# Editing a nanobody against an Acinetobacter YraN family protein

Target, a YraN family protein from Acinetobacter: MMWDTKKIGLWGEATALSYLEQNGFKRLQTRYCSRYGEIDLIVEGNGTILFVEVKVRRSLRYGNASESITITKQRKIIKTAYVFLQEYPVYESYDLRFDAICIQIKQQVAKPILQDFSLLNYDLEWIQDAFNLDEV

Starting nanobody (both chains are numbered sequentially, not by an antibody scheme): QVQLVESGGGLVQAEGSLRLSCLVSGDIYILLYVGWYRQAPGKQREFVARIVVDDNKKYADSVRGRFTISKDNSKKTLYLQMGSLQPEDTAVYYCRLRGTRAYWGQGTQVTVSS

Folding the sequences together gives this model.
Amino acid sequence: MMWDTKKIGLWGEATALSYLEQNGFKRLQTRYCSRYGEIDLIVEGNGTILFVEVKVRRSLRYGNASESITITKQRKIIKTAYVFLQEYPVYESYDLRFDAICIQIKQQVAKPILQDFSLLNYDLEWIQDAFNLDEV
Amino acid sequence: QVQLVESGGGLVQAEGSLRLSCLVSGDIYILLYVGWYRQAPGKQREFVARIVVDDNKKYADSVRGRFTISKDNSKKTLYLQMGSLQPEDTAVYYCRLRGTRAYWGQGTQVTVSS
């Protein structure tokens, strides 16, 4: 009720990006758009580009957020990743990987004036190779 | 695993035509980022033509208007139709598929005599 869906999404993306940066990846783009779709985060490290879908779950009824990337969504992400490679040819030699980061908020009890997202309790799951480009 | 096999090269006289084919094998159903490169003796490999996603085609300036790239997803085959061939088109032509990494074919020789 007091949670702005847009603000929670922004917090989730920032949280996921910070996690990836702590794991040695560097930000290339956030919310990269093409006519096919959008990629939440694009980061690079060790000759690899990660195209990352970020999902934030606020409900405690479902523990598995990682299984929701449909084949249709996967194809939109892949097409958008190829638009990115056309725009930034310096990355032509990089390996490509498609990951998901799922963030489960643990504080379901109403916090009607929670203005500081840094106080949220959450679990973060990084799913590497959530789907494989060579099997599309 | 992804493998690419080029065919259709050969010797042709100037102003002639050739059609190259590249058969892609593996668990790929749609060719989304595929292209042709060429390498003449003593030169660096250079871009010729590329298709990205839904028929977004790009050509090197030196071949634009003379070469046509196309694909057939049901046959998993990439094509290069080469027309108005000139001796400077002589090279080994390579097929490239961009998947998780770049995959290359072995190349097919095209020789254009004057």

All structures and binding effects here are computed predictions, not experimental measurements.

## 1. What does I28V+T100L do?

This mutant is expected to be a much weaker binder than the start, which remains the working design. Originally, I28 in CDR1 rests against target D134, while T100 in CDR3 hydrogen-bonds to D134 and the target's L96 backbone. Leucine lacks threonine's hydroxyl, which may matter, but the mutant's placement is too uncertain to interpret.

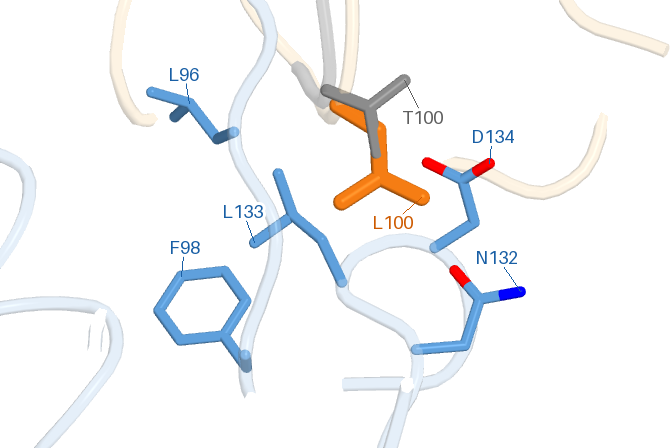
T100L near target L96, F98 and N132–D134, with the old side chain gray, the new one orange and target residues blue. Here and below, any dashes link polar atoms that lie close in one sampled model; only those that persist from model to model count as bonds in the text.

## 2. How does V53P+Y103M fare?

The modelled interaction gets weaker, so the start stays. In CDR2, proline keeps valine's contacts with target K79 and Y82 but loses Y36. In CDR3, methionine drops the tyrosine's hydrogen bond and packing with target D134. Binder I28 and T100 also stop packing there, suggesting a looser hold on the target's tail.

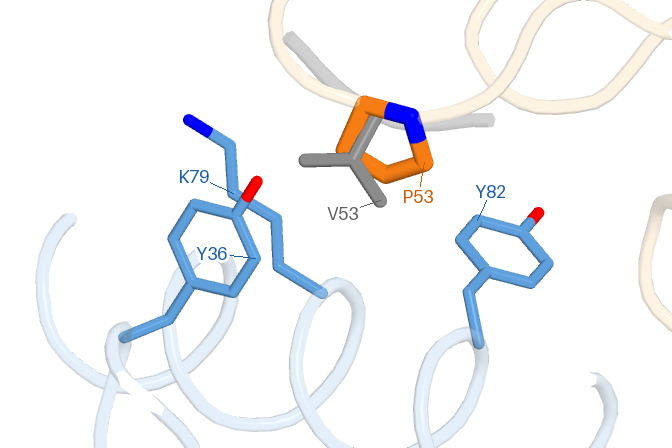
V53P with target Y36, K79 and Y82.

## 3. What follows from D27S+K58Q?

The predicted effect is positive, and this mutant becomes the working design. Binder D27 only grazes the target's acidic tail, whereas serine settles against E135, plausibly because the repelling charge is gone. Neither residue at CDR2 position 58 makes a lasting contact. Binder D54 also trades its salt bridge with target K79 for one with R35.

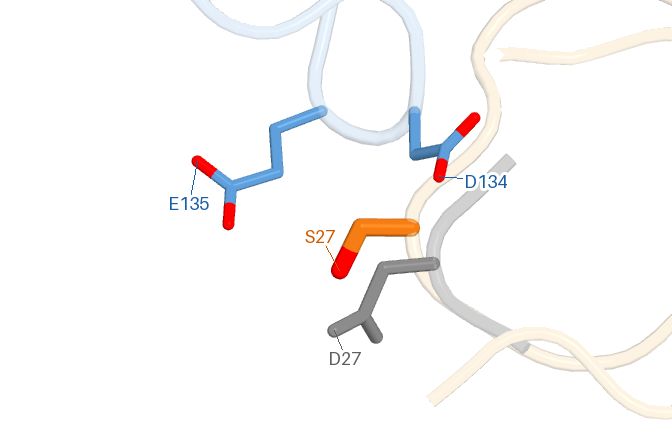
D27S with target D134 and E135.

## 4. How does I28T+R98V compare?

It scores below the working design and is dropped. R98 in CDR3 forms a salt bridge with target E92 and hydrogen-bonds to the E92 and Y94 backbones. Valine, short and uncharged, contacts only target Y82. Binder T28 gains a hydrogen bond to the target's V136 backbone but gives up isoleucine's hold on D134.

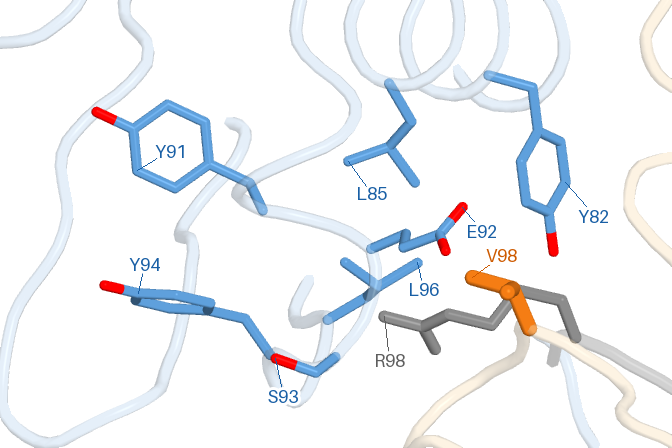
R98V with target Y82, L85, Y91–Y94 and L96.

## 5. What happens with T100R+Y103Q?

The mutant is predicted to bind more weakly and is set aside. Binder R100 keeps the backbone bond to target L96 and finds a salt bridge with D129. However, both edited positions let go of target D134, and the new charge pair apparently does not compensate.

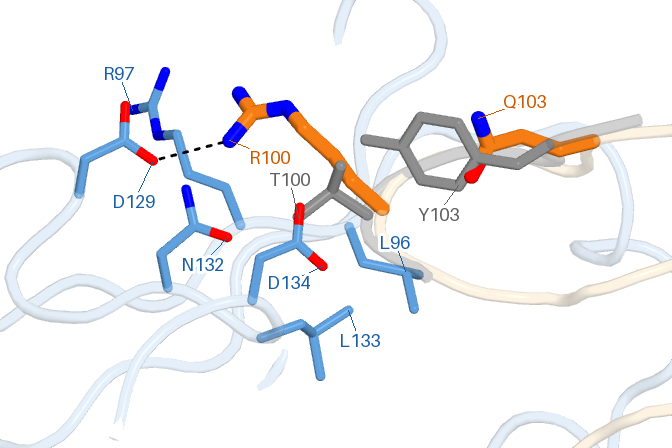
T100R+Y103Q with target L96, R97, D129 and N132–D134.

## 6. What does I30M+V34I change?

The modelled interaction gets stronger, making this the working design. In CDR1, I30 has no lasting contact, but methionine reaches R75 and I78 on the target's helix and V136 on its tail. Its longer, flexible side chain probably suits this gap. Binder position 34 stays off the interface, though an indirect contribution is possible.

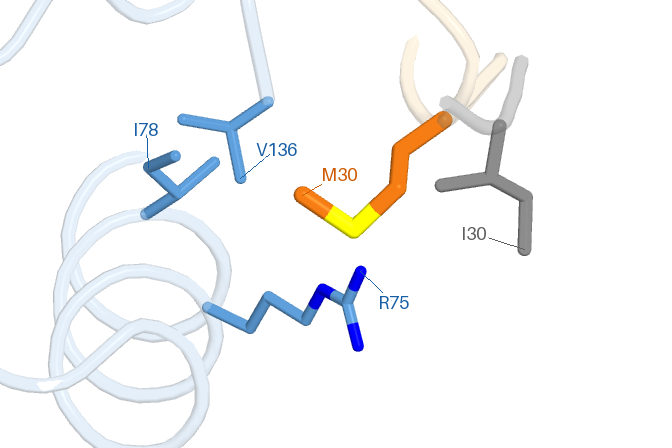
I30M with target R75, I78 and V136.

## 7. Where does R98I+T100K land?

It lands below the working design in predicted binding and is discarded. Like valine, binder I98 contacts target Y82 but loses arginine's polar network around E92 and Y94. Binder K100 pairs with target D129 and keeps its backbone bonds, yet loses threonine's side-chain bond to D134. Either loss could explain the decline.

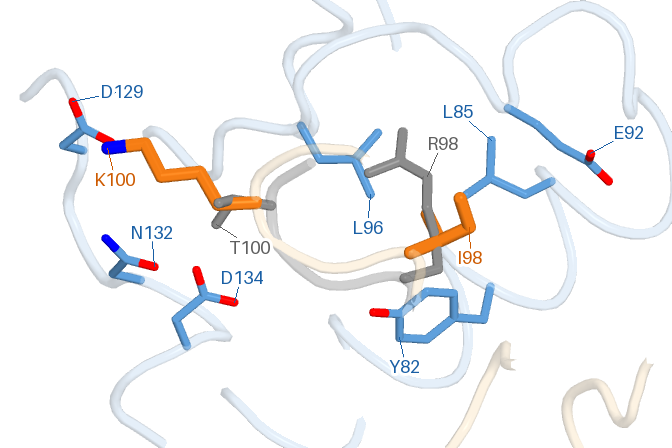
R98I+T100K with target Y82, L85, E92, L96, D129, N132 and D134.

## 8. What is the effect of Y29R+R98Y?

The predicted effect is strongly negative, so neither edit is kept. Binder Y98 preserves the hydrogen bonds to the target's E92 and Y94 backbones, but not the salt bridge. In CDR1, R29 pairs with target D129 in place of Y29's backbone bond to V136, and binder M30 loses target R75. Disturbing both loops may explain the size of the drop.

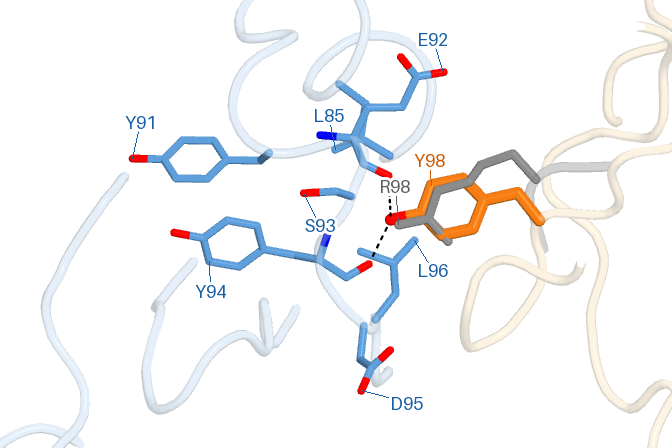
R98Y with target L85 and Y91–L96.

## 9. How does S27D+I28K perform?

A weaker binder is expected, and the working design stands. Binder S27 touches target E135 and hydrogen-bonds to the D134 backbone, while aspartate holds neither, consistent with charge repulsion. Binder K28 lies against target E135 without forming a salt bridge and loses isoleucine's contacts with D134.

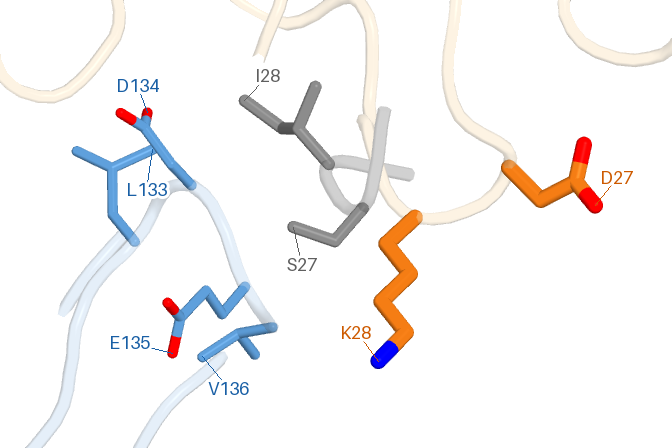
S27D+I28K with target L133–V136.

## 10. What comes of D54S+R96Y?

This mutant scores far below the working design and is dropped. Two salt bridges disappear: binder D54 with target R35, and binder R96, in CDR3, with target E92. Serine only brushes target Y36 and K79, while tyrosine makes a hydrogen bond to E92. The nanobody repositions, suggesting that one or both charge pairs help to locate it.

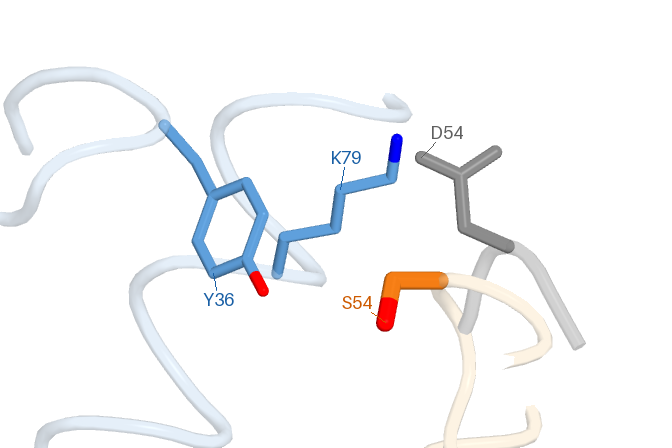
D54S with target Y36 and K79, the old binder overlaid on the new pose.

## 11. What does S27D+M30I do?

It is predicted to bind much more weakly and is not kept. Both edits restore starting residues: binder D27 hardly meets the target's tail, and I30 loses methionine's contacts with target R75, I78 and V136. Binder Q58 and I34 remain, so S27 and M30 together appear important to the earlier gains.

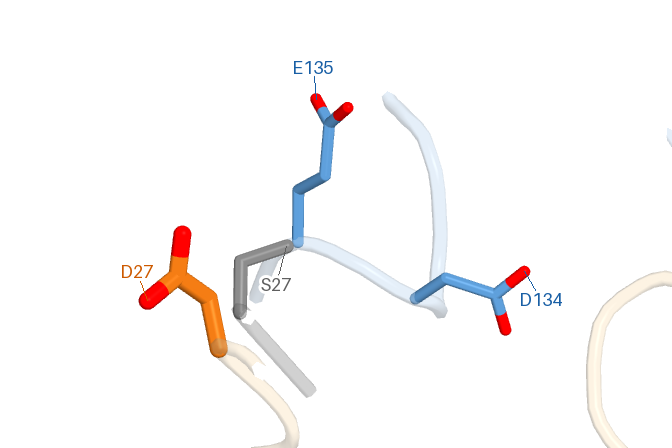
S27D with target D134 and E135.

## 12. How does L31F+V52I fare?

This mutant is expected to be a stronger binder and becomes the working design. In CDR2, position 52 moves from target Q86 to the ring of Y82, a suitable partner for isoleucine. In CDR1, F31 only grazes target I78, where leucine had no lasting contact.

The pose also changes, with new backbone hydrogen bonds from binder S27 to target E135 and from binder Y29 and M30 to target L133. This pairing may matter more than either new side chain's own contacts.

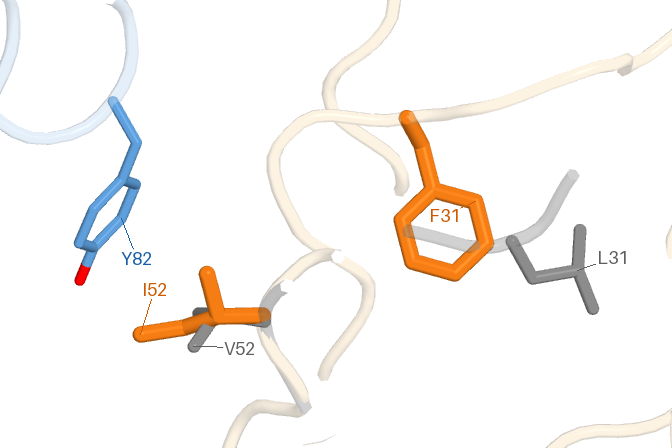
L31F+V52I with target Y82, the old binder overlaid on the new pose.

## 13. What happens with R50Y+R96L?

The modelled interaction gets much weaker, and the edits are discarded. R50 in CDR2 lies against target Y82 and hydrogen-bonds to it, whereas tyrosine scarcely reaches it. Binder L96 cannot replace arginine's salt bridge with target E92 and makes no lasting contact. Both sites seem to suit a long, charged side chain.

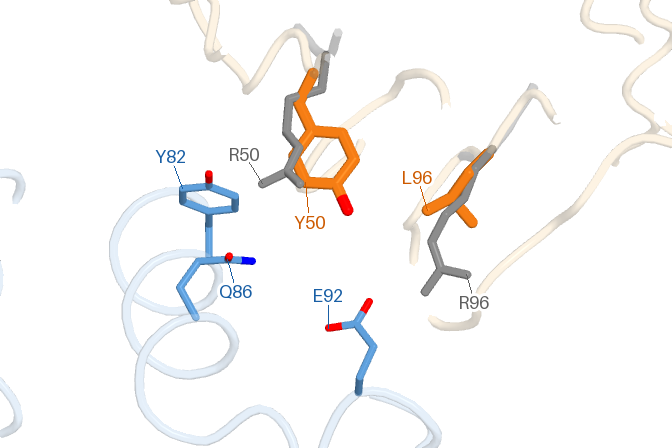
R50Y+R96L with target Y82, Q86 and E92.

## 14. How does I28L+R50Y compare?

It scores below the working design, which is retained. Binder Y50 again loses arginine's hold on target Y82, this time just brushing Q86. Binder I28 now has only marginal contact with the target's tail, and leucine has no steady contact. The nanobody shifts and loses backbone bonds to target L133 and E135, so the cost may be partly indirect.

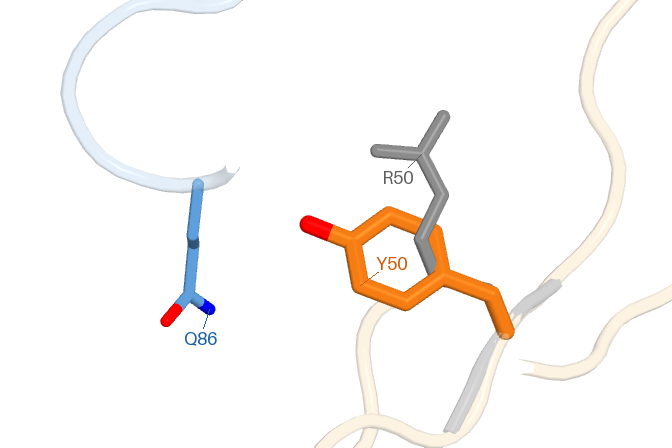
R50Y with target Q86, the old binder overlaid on the new pose.

## 15. What follows from T100L+R101H?

The predicted effect is strongly negative, so the working design stays. Binder L100 packs against target L96 and F98 but forfeits threonine's hydrogen bonds to D134. Next door in CDR3, histidine reduces arginine's salt bridge with target D95 to a hydrogen bond and loses V136. The added hydrophobic contact seems a poor trade for these losses.

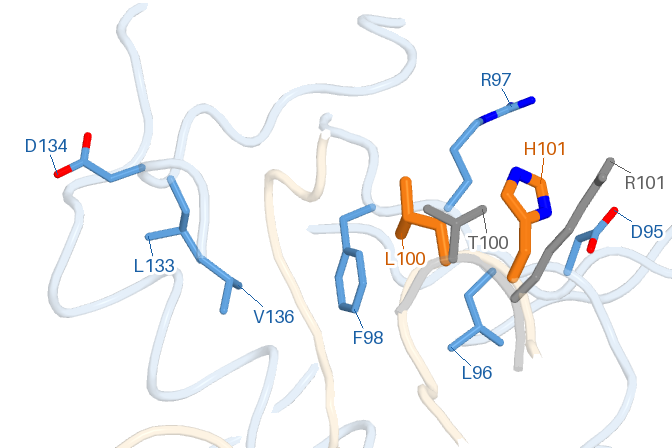
T100L+R101H with target D95–F98, L133, D134 and V136.

## 16. What does Y33N+D54F change?

The mutant is predicted to bind more weakly and is set aside. In CDR1, the shorter N33 still touches target Y82 but loses tyrosine's hydrogen bond to E92. Binder F54 exchanges aspartate's salt bridge, now with target K79, for packing against R35, Y36 and V83. The pose moves and backbone bonds to the target's tail break, which probably adds to the cost.

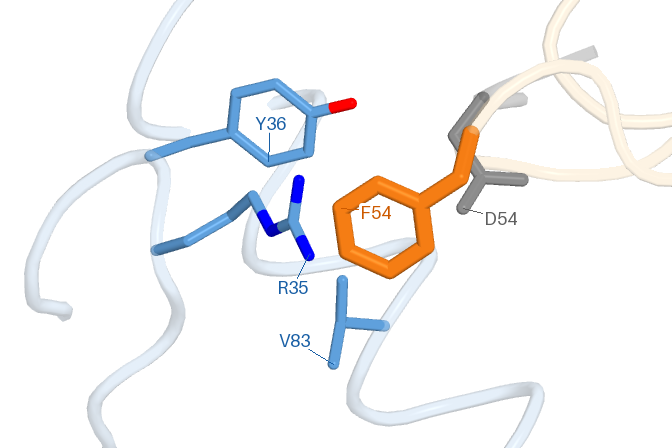
D54F with target R35, Y36 and V83, the old binder overlaid on the new pose.

## 17. How does S27H+L32S perform?

A much weaker binder is expected, and neither edit is kept. L32 in CDR1 fills a hydrophobic patch of target I78, A81, Y82, L85 and L96, where small, polar serine only grazes Y82. The bulkier binder H27 loses serine's hydrogen bonds to target E135. Emptying the patch is a likely cause, though the two effects cannot be separated.

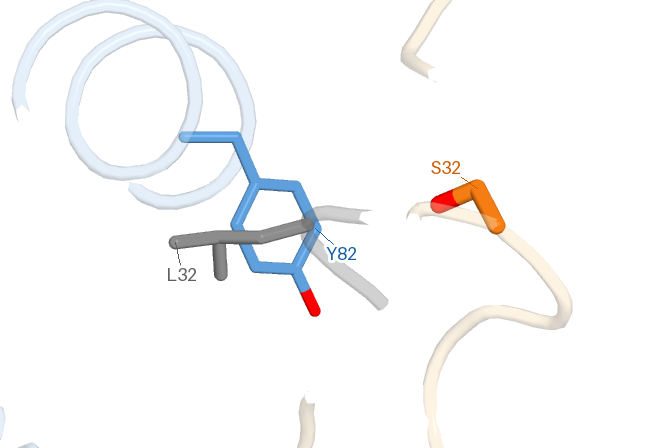
L32S with target Y82, the old binder overlaid on the new pose.

## The resulting design

The best design is mutant 12, carrying D27S+I30M+L31F+V34I+V52I+K58Q. It is predicted to bind much more tightly than the start, with a confidently modelled interface.

Its sequence: QVQLVESGGGLVQAEGSLRLSCLVSGSIYMFLYIGWYRQAPGKQREFVARIIVDDNKQYADSVRGRFTISKDNSKKTLYLQMGSLQPEDTAVYYCRLRGTRAYWGQGTQVTVSS

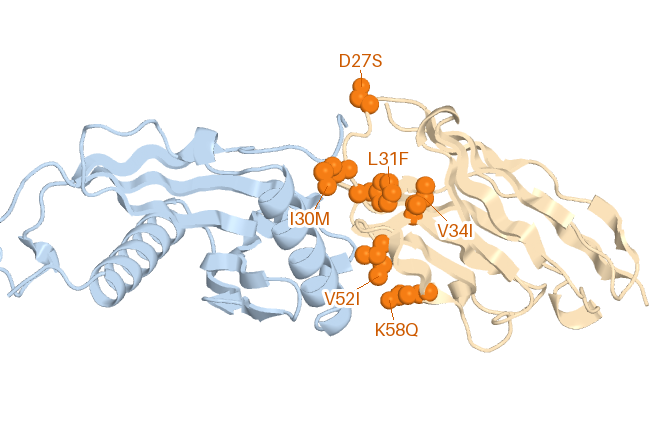
The final complex, with the target pale blue, the binder pale orange and side chains that differ from the start as orange spheres.

## What this target wants from a binder

Because the edits come in pairs, preferences at single positions are inferences.

On the target's helix, the predictions favor hydrophobic side chains: binder L32 in the patch around Y82, M30 reaching R75 and I78, V53 against I78 and K79, and I52 against Y82. Binder Y33 also lies against target Y82, while R50 and Q58 hydrogen-bond to it.

Around that core, they favor matched charges: binder R96 and R98 for target E92, R101 for target D95, and D54 for target K79. Along the target's tail, they favor CDR1 backbone pairing, a small neutral serine at binder position 27, and the hydroxyl-bearing T100 and Y103 beside target D134.

The predictions argue against an acidic or bulky residue at binder position 27, shrinking L32, or replacing the interface arginines. Trading the bonds to target D134 for hydrophobic packing or a salt bridge with D129 is also disfavored.